# Reshaping a minibinder against alkylmercury lyase

A loop cysteine, its backbone available for hydrogen bonding, marked this site on alkylmercury lyase from Arthrobacter. The loops around it offered small nonpolar surfaces and acidic side chains.

Target sequence, possibly a single domain: MIELLIINDCPNSAPAKDLFLRALALEGLDPRSLAVKVIENDDDAAAADFHGSPSFVMDGQDLFPATGEPAVSCRVYATETGLAGLPELDVLRRAIRAA

Starting 94-residue minibinder: NNSFGITIADSILIIKYLIEQGKKPDLLIKQYKNMVLSQLKHIHKRVFPDSKEVKELIDEINDVLDDPSLSDEEKKEKVIELLKELIEVAKKHQ

Predicted structure:
């Protein structure tokens, strides 16, 4: 089960999908197995352990585990160059391999 | 892990990130509003729950974003200036 969890009004949803598809393909996984799920409210966020858009999930586990409470929010990722709305491709690839 | 904790320093970094996002001409105001308000809600709740000054700036930011008389560009400009003020308020707590 490979899922991308998003909020429609966060700016990085489309580029997150492109990034995840690229990372999956580069790791030899079938990109057609990616499901996109829209989080619409706090109950959905709690049920999915969702810590903001985008979340990259494999087998029910967030590839970038977060502390704190689930939230309907636009997520930031720490990168080598500062904060960004997406992880770097090589970081996402490593997270996929570790999963 | 790419998630930040709940420190004042983390809050300042996130606010600076929001300032830079507001400078992007291709970012839709609806998207910017969602980014700004969702992050500031968490910062207020987790880092500054008792600060009236933080609450007042967040309310002012929300008012700017909801003001129908302002263009999208004017909204972004005004929010950026309020976020700079918010950084100064956050620094007083360090």
């Amino acid at each position: 089960m490979i899922e991308l969890l998003i909020i429609n009004d966060c700016p990085n949803s489309a580029p997150a999908k492109d990034l995840f598809l690229r990372a999956l393909a580069l790791e030899g996984l079938d990109p057609r197995s990616l499901a996109v799920k829209v989080i619409e409210n706090d109950d959905d966020a709690a049920a999915a352990d969702f810590h903001g858009s985008p979340s990259f999930v494999m087998d029910g586990q967030d590839l970038f585990p977060a502390t704190g409470e689930p939230a309907v929010s636009c997520r930031v990722y720490a990168t080598e160059t500062g904060l960004a709305g997406l992880p770097e491709l090589d970081v996402l690839r490593r997270a996929i391999r570790a999963a | 892990n790419n998630s930040f904790g709940i420190t004042i320093a983390d809050s300042i970094l996130i606010i600076k990130y929001l300032i830079e996002q507001g400078k992007k001409p291709d970012l839709l105001i609806k998207q910017y509003k969602n980014m700004v308000l969702s992050q500031l809600k968490h910062i207020h709740k987790r880092v500054f729950p008792d600060s009236k000054e933080v609450k007042e700036l967040i309310d002012e930011i929300n008012d700017v974003l909801d003001d129908p008389s302002l263009s999208d560009e004017e909204k972004k400009e005004k929010v950026i200036e309020l976020l700079k003020e918010l950084i100064e308020v956050a620094k007083k707590h360090q």

All structures and outcomes here were computed, and none was tested experimentally.

In the starting model, the binder's second helix ran past the target's Asp9, Pro11, Cys74 and Glu69. Its first helix and N-terminal loop met a nonpolar patch formed by target Val76, Ala78, Leu83 and Ala84.

## 1. S3A

S3A was predicted to bind worse than the starting design. Ser3, in the binder's N-terminal loop, had rested against target Ala66. Alanine removed only a hydroxyl, which may have supported the loop's shape, but the variant had no reliable placement on the target.

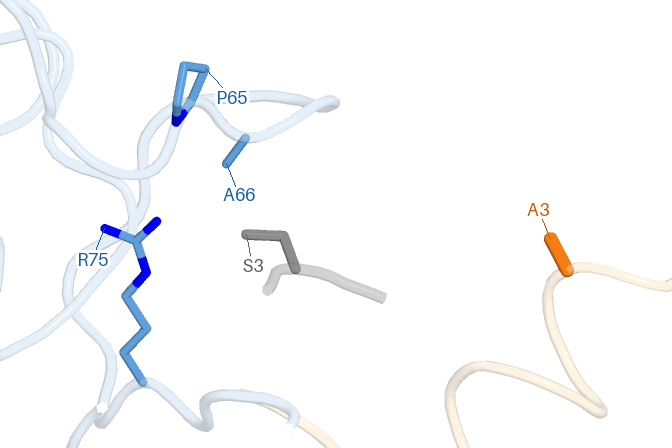
S3A near target Pro65, Ala66 and Arg75, with the old side chain gray, the new one orange and target residues blue. Each close-up shows one of several predicted models, with close polar atoms joined by dashes; a bond that most other predictions lack is treated as absent in the text.

## 2. Y17R

Y17R came out behind in the prediction. Tyr17, on the binder's first helix, had covered target Val76, Leu83 and Ala84. No dependable complex emerged with arginine, whose flexible, charged side chain probably suited this nonpolar patch less than a ring.

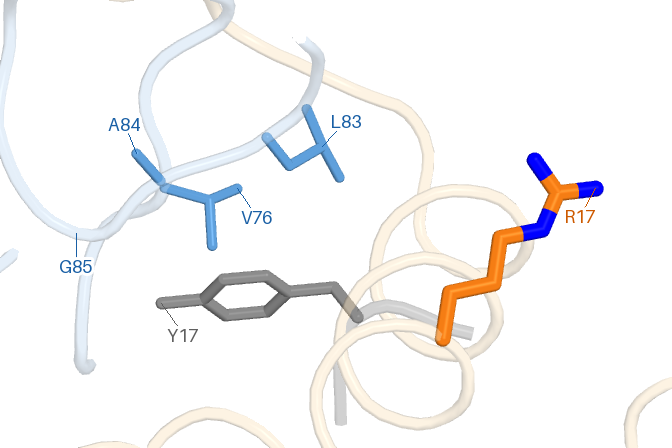
Y17R beside target Val76, Leu83, Ala84 and Gly85.

## 3. N2R+F4N+Y17H

The predicted effect of N2R+F4N+Y17H was negative. Binder Asn2 had only grazed target Phe64, whereas Phe4 and Tyr17 had both leaned on target Leu83. Making these positions more polar plausibly cost hydrophobic packing, though the pose was uncertain and the substitutions could not be separated.

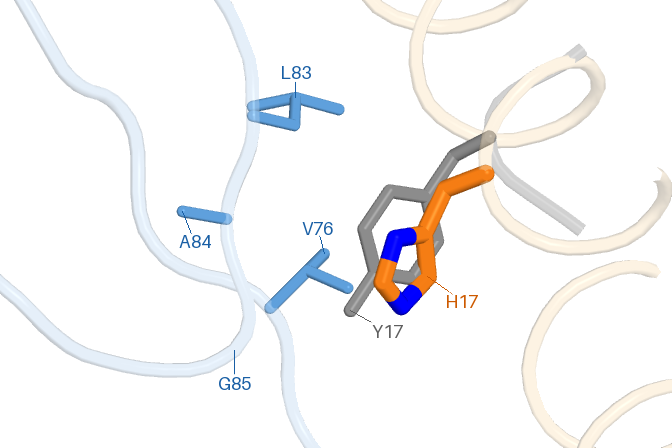
Y17H with target Val76, Leu83, Ala84 and Gly85.

## 4. K30F

With K30F, the design was predicted to bind worse. Lys30, on the binder's second helix, had lain against target Asp9 and formed a salt bridge with it. Phenylalanine cannot pair with a carboxylate, which may explain why no convincing complex appeared.

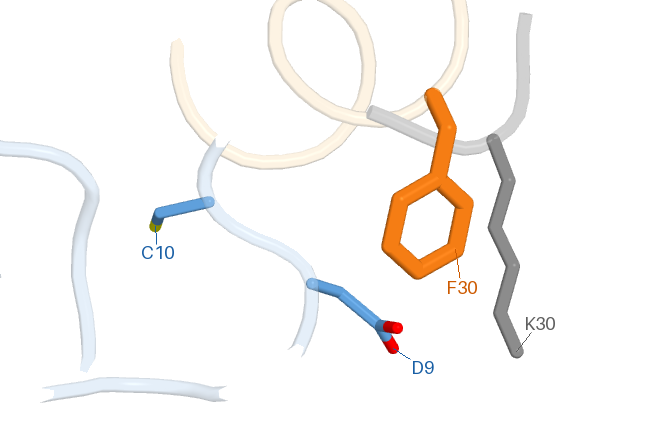
K30F next to target Asp9 and Cys10.

## 5. F4V

F4V had a negative predicted effect. The binder's Phe4 had reached from its loop to target Ala78 and Leu83. Valine kept the position nonpolar yet left the docking uncertain, suggesting that the ring's reach mattered too.

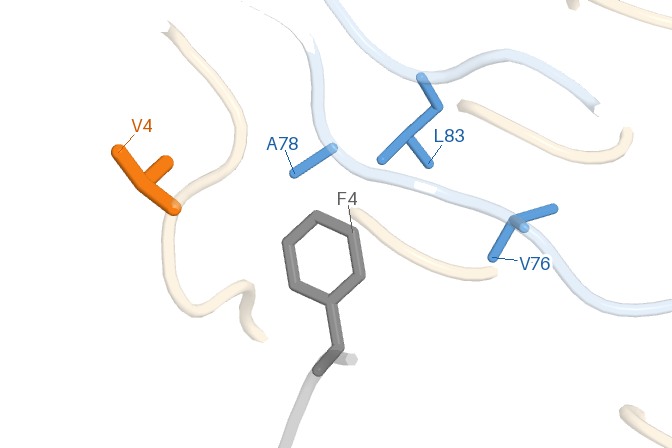
F4V near target Val76, Ala78 and Leu83.

## 6. N2Y+Q39D

N2Y+Q39D fell behind the starting design in the prediction. Binder Asn2 had been peripheral, but Gln39 on the second helix had hydrogen-bonded to the backbone of target Cys74. Aspartate lacks the amide's hydrogen-bond donor, a possible cause, although the unresolved complex left the tyrosine under suspicion as well.

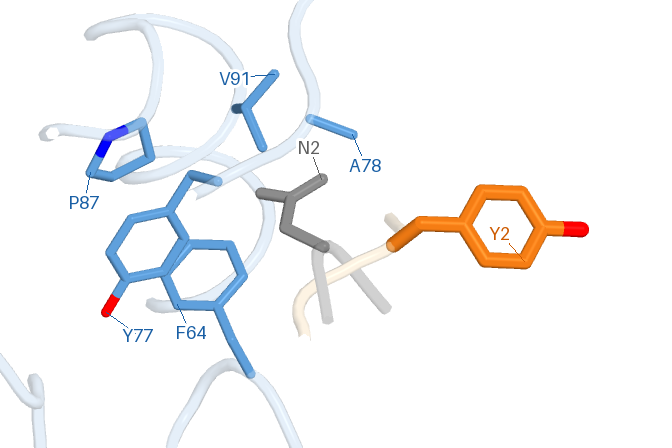
N2Y with target Phe64, Tyr77 and Ala78.

## 7. K45Y

K45Y was predicted to bind worse. Lys45, far along the binder's second helix, had made a salt bridge with target Glu69. Tyrosine removed the charge and gave no trustworthy pose, so this pairing probably helped position the helix.

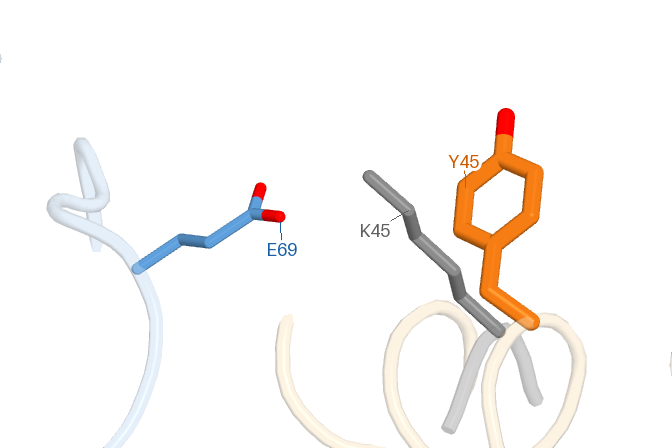
K45Y beside target Glu69.

## 8. K30L+H42F

K30L+H42F came out behind in the prediction. Binder Lys30 had paired with target Asp9, and binder His42 had touched target Ala71, but their replacements could not be reliably placed. Losing the salt bridge was a plausible cause, as in design 4, leaving the effect of Phe42 unknown.

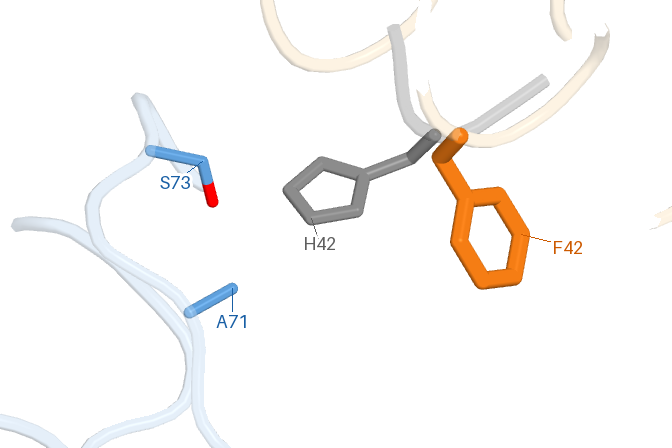
H42F near target Ala71 and Ser73.

## 9. L13E+L28E

L13E+L28E was predicted to bind better and became the best design so far. Binder position 13, on the first helix, only brushed target Leu83 before and after, while loop position 28 made no lasting target contact. These contacts did not explain the gain. Both glutamates were carried forward, in a model where binder Tyr17 also hydrogen-bonded to the backbone of target Gly85.

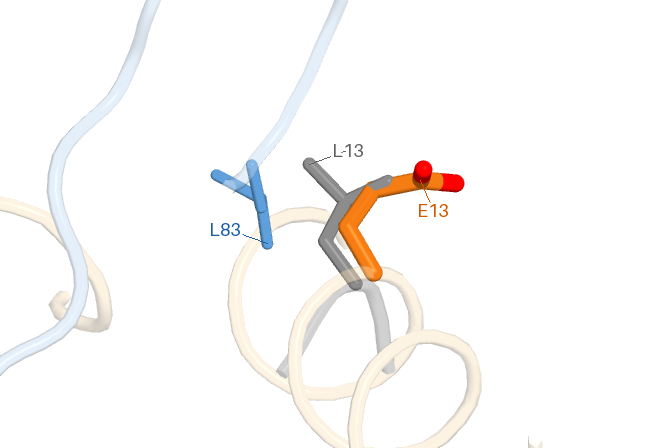
L13E next to target Leu83.

## 10. Y17W+S38L+R46N

Y17W+S38L+R46N came out far behind the best design so far in the prediction. Binder Ser38 had sat against target Ser73 and bonded to the Cys74 backbone, while binder Arg46 had skimmed target Thr67. Leucine removed the serine hydroxyl, and tryptophan altered the ring that had bonded to target Gly85. Either could have spoiled a close fit, but no credible pose showed which substitution mattered.

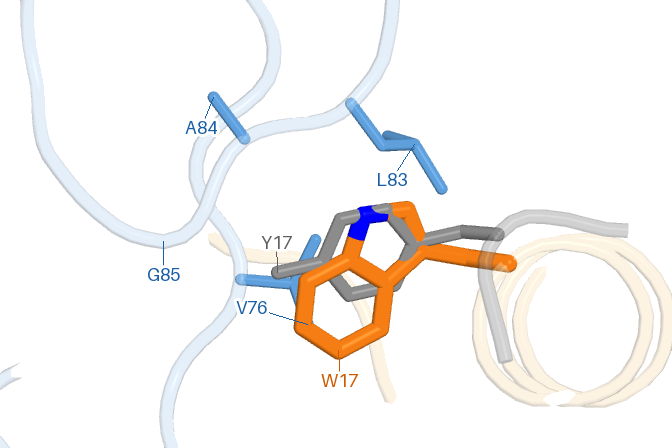
Y17W among target Val76, Leu83, Ala84 and Gly85.

## 11. N2F+E13V

The predicted effect of N2F+E13V was negative. Binder position 2 moved from target Phe64 to Ala78, and binder Val13 settled against target Leu83. Meanwhile, binder Tyr17 lost its hydrogen bond to target Gly85. The new nonpolar contacts apparently did not repay what they displaced.

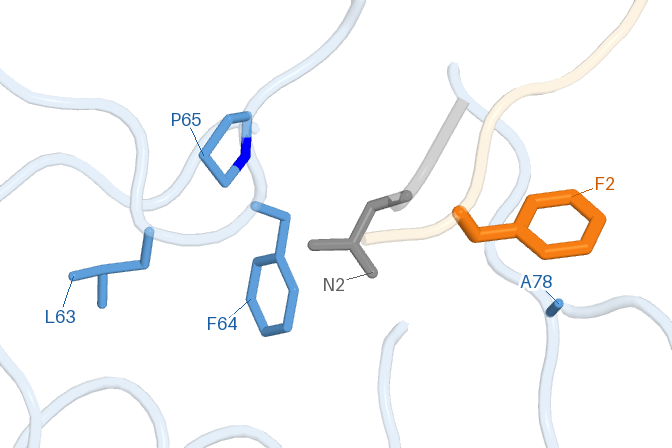
N2F with target Leu63, Phe64, Pro65 and Ala78.

## 12. H42L

H42L came out ahead in the prediction and was kept. The binder's His42 no longer touched the target steadily in the best design so far, whereas leucine nestled against target Ala71. An aliphatic side chain probably matched that alanine's methyl group better than a polar imidazole did.

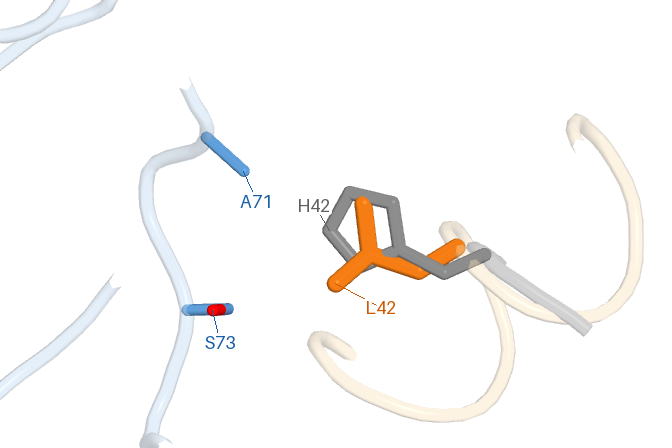
H42L beside target Ala71 and Ser73.

## 13. Q31E+Q39N

Q31E+Q39N was predicted to bind far worse than design 12. On the binder's second helix, Gln31 had met target Pro11, while Gln39 had bonded to the target's Cys74 backbone and touched Val76. The variant could not be placed with confidence, so the roles of the added charge and the shorter amide remained unclear.

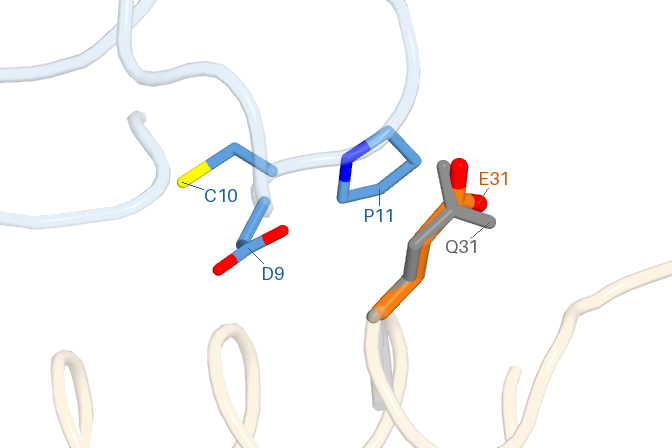
Q31E near target Asp9, Cys10 and Pro11.

## 14. Q31E+Q39N+L83M

Q31E+Q39N+L83M had a strongly negative predicted effect. The binder's own Leu83, on its fourth helix, had no stable contact with the target. Methionine there did not rescue the substitutions facing target Pro11 and Cys74, and the complex again stayed undefined.

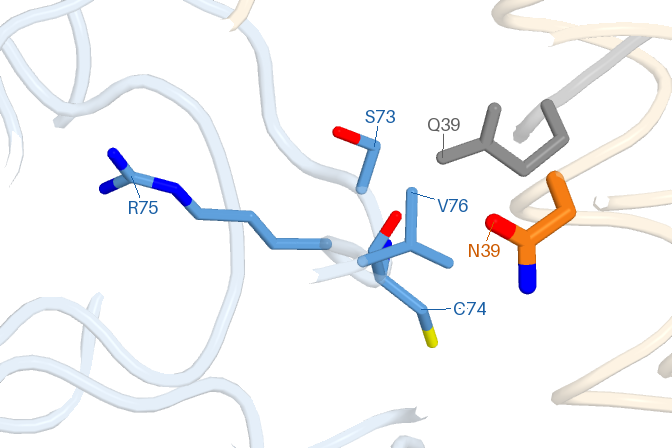
Q39N with target Ser73, Cys74, Arg75 and Val76.

## 15. F4G+Y17K+L42A

F4G+Y17K+L42A fell far behind in the prediction. The binder lost both rings that had covered the patch around target Leu83, along with the leucine that had reached target Ala71. Removing so much nonpolar surface probably explained the lack of a settled pose, though no substitution could be blamed alone.

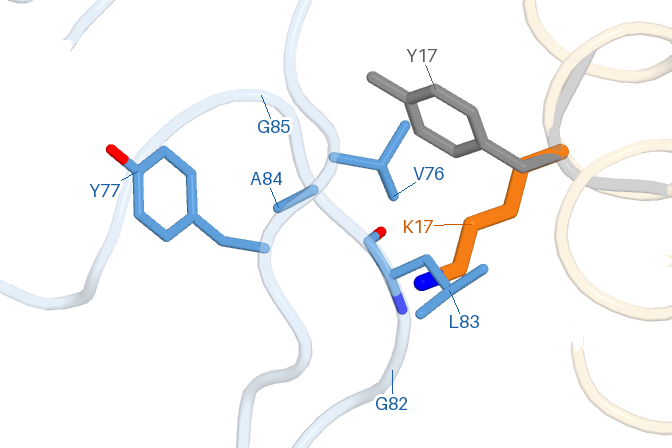
Y17K near target Val76, Leu83, Ala84 and Gly85.

## 16. I6E+Q31E+Q39N

I6E+Q31E+Q39N was predicted to bind better than design 12, and all three substitutions were carried forward. In the binder's N-terminal loop, Ile6 had hardly reached target Thr67, but Glu6 hydrogen-bonded to it. Binder Glu31 lay against target Cys10 as well as Pro11, and binder Asn39 kept the bond to target Cys74 while giving up Val76.

Only I6E distinguished this design from design 13, so it made the difference in this background, perhaps by anchoring the loop. Whether the other two substitutions helped or were merely tolerated remained unknown.

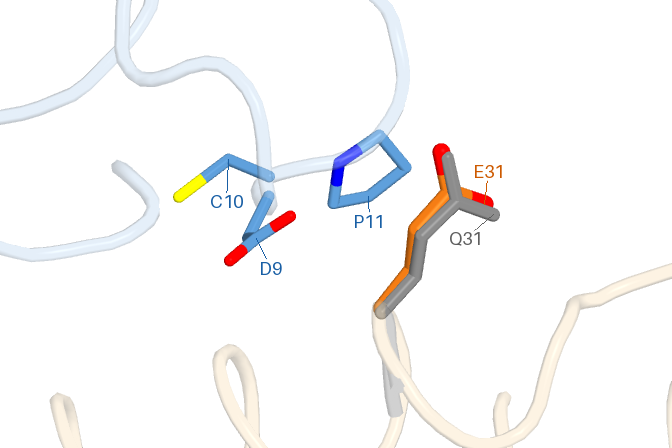
Q31E beside target Asp9, Cys10 and Pro11.

## 17. E31W

E31W came out far behind design 16 in the prediction. Binder Trp31 still touched target Pro11 but traded Cys10 for Asp9. That aspartate lost its salt bridge with binder Lys30 and its packing with binder Asn34, suggesting that the bulky indole crowded out useful neighbours.

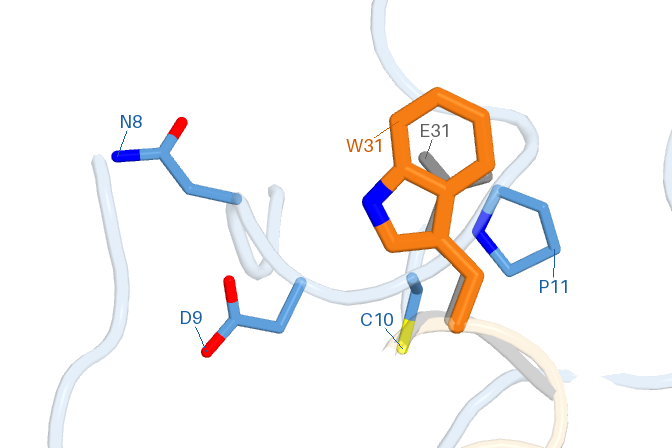
E31W with target Asn8, Asp9, Cys10 and Pro11.

## 18. I14V+V36I

I14V+V36I was predicted to bind far worse. Ile14, on the binder's first helix, had made only glancing contact with target Leu83, and Val36, on its second, had no persistent target contact. The contacts did not explain why a reliable pose was lost, although packing within the binder may have shifted.

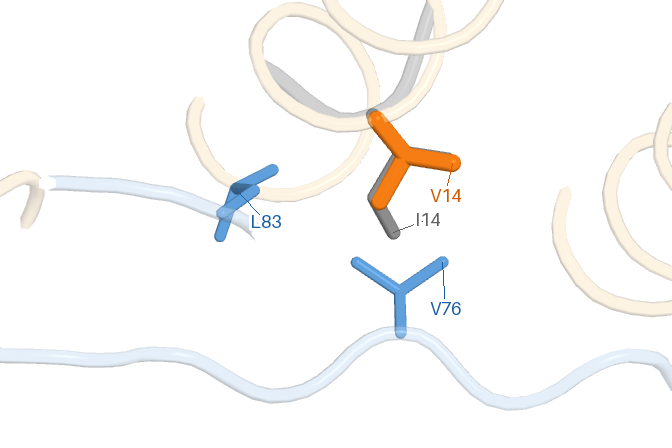
I14V near target Val76 and Leu83.

## The resulting binder

Design 16 was the best overall and was predicted to bind far better than the start, with a confidently modelled interface. It carried I6E+L13E+L28E+Q31E+Q39N+H42L.

Final sequence: NNSFGETIADSIEIIKYLIEQGKKPDLEIKEYKNMVLSNLKLIHKRVFPDSKEVKELIDEINDVLDDPSLSDEEKKEKVIELLKELIEVAKKHQ

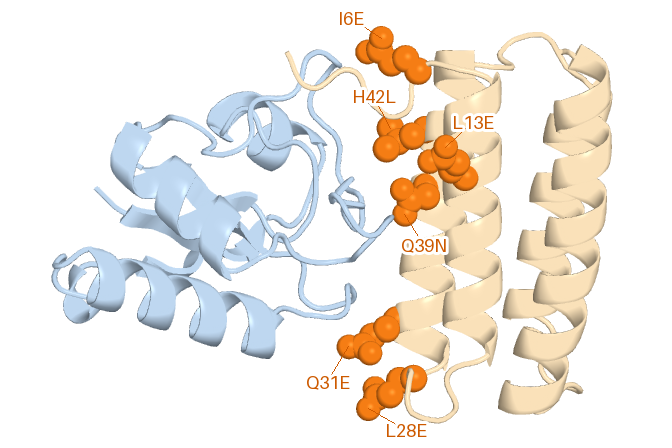
The final complex, with the target pale blue, the binder pale orange and side chains that differ from the start as orange spheres.

## What this target wanted

Along the binder's second helix, the predictions favored a small hydroxyl at position 38 and an amide at 39, both bonding to the backbone of target Cys74. Lysines at 30 and 45 paired with target Asp9 and Glu69, and leucine at 42 suited target Ala71. Binder Leu27, Asn34 and Met35 also lined the interface but were never varied.

Elsewhere on the binder, the predictions favored phenylalanine at 4 and tyrosine at 17 over the patch around target Leu83, and glutamate at 6 for target Thr67. Binder Glu31 and Asn39 came out ahead only alongside that glutamate.

They argued against replacing those rings, neutralizing the lysines or putting a bulky ring at position 31. They also counselled caution with conservative substitutions at binder positions 14 and 36, which together proved costly despite scarcely meeting the target.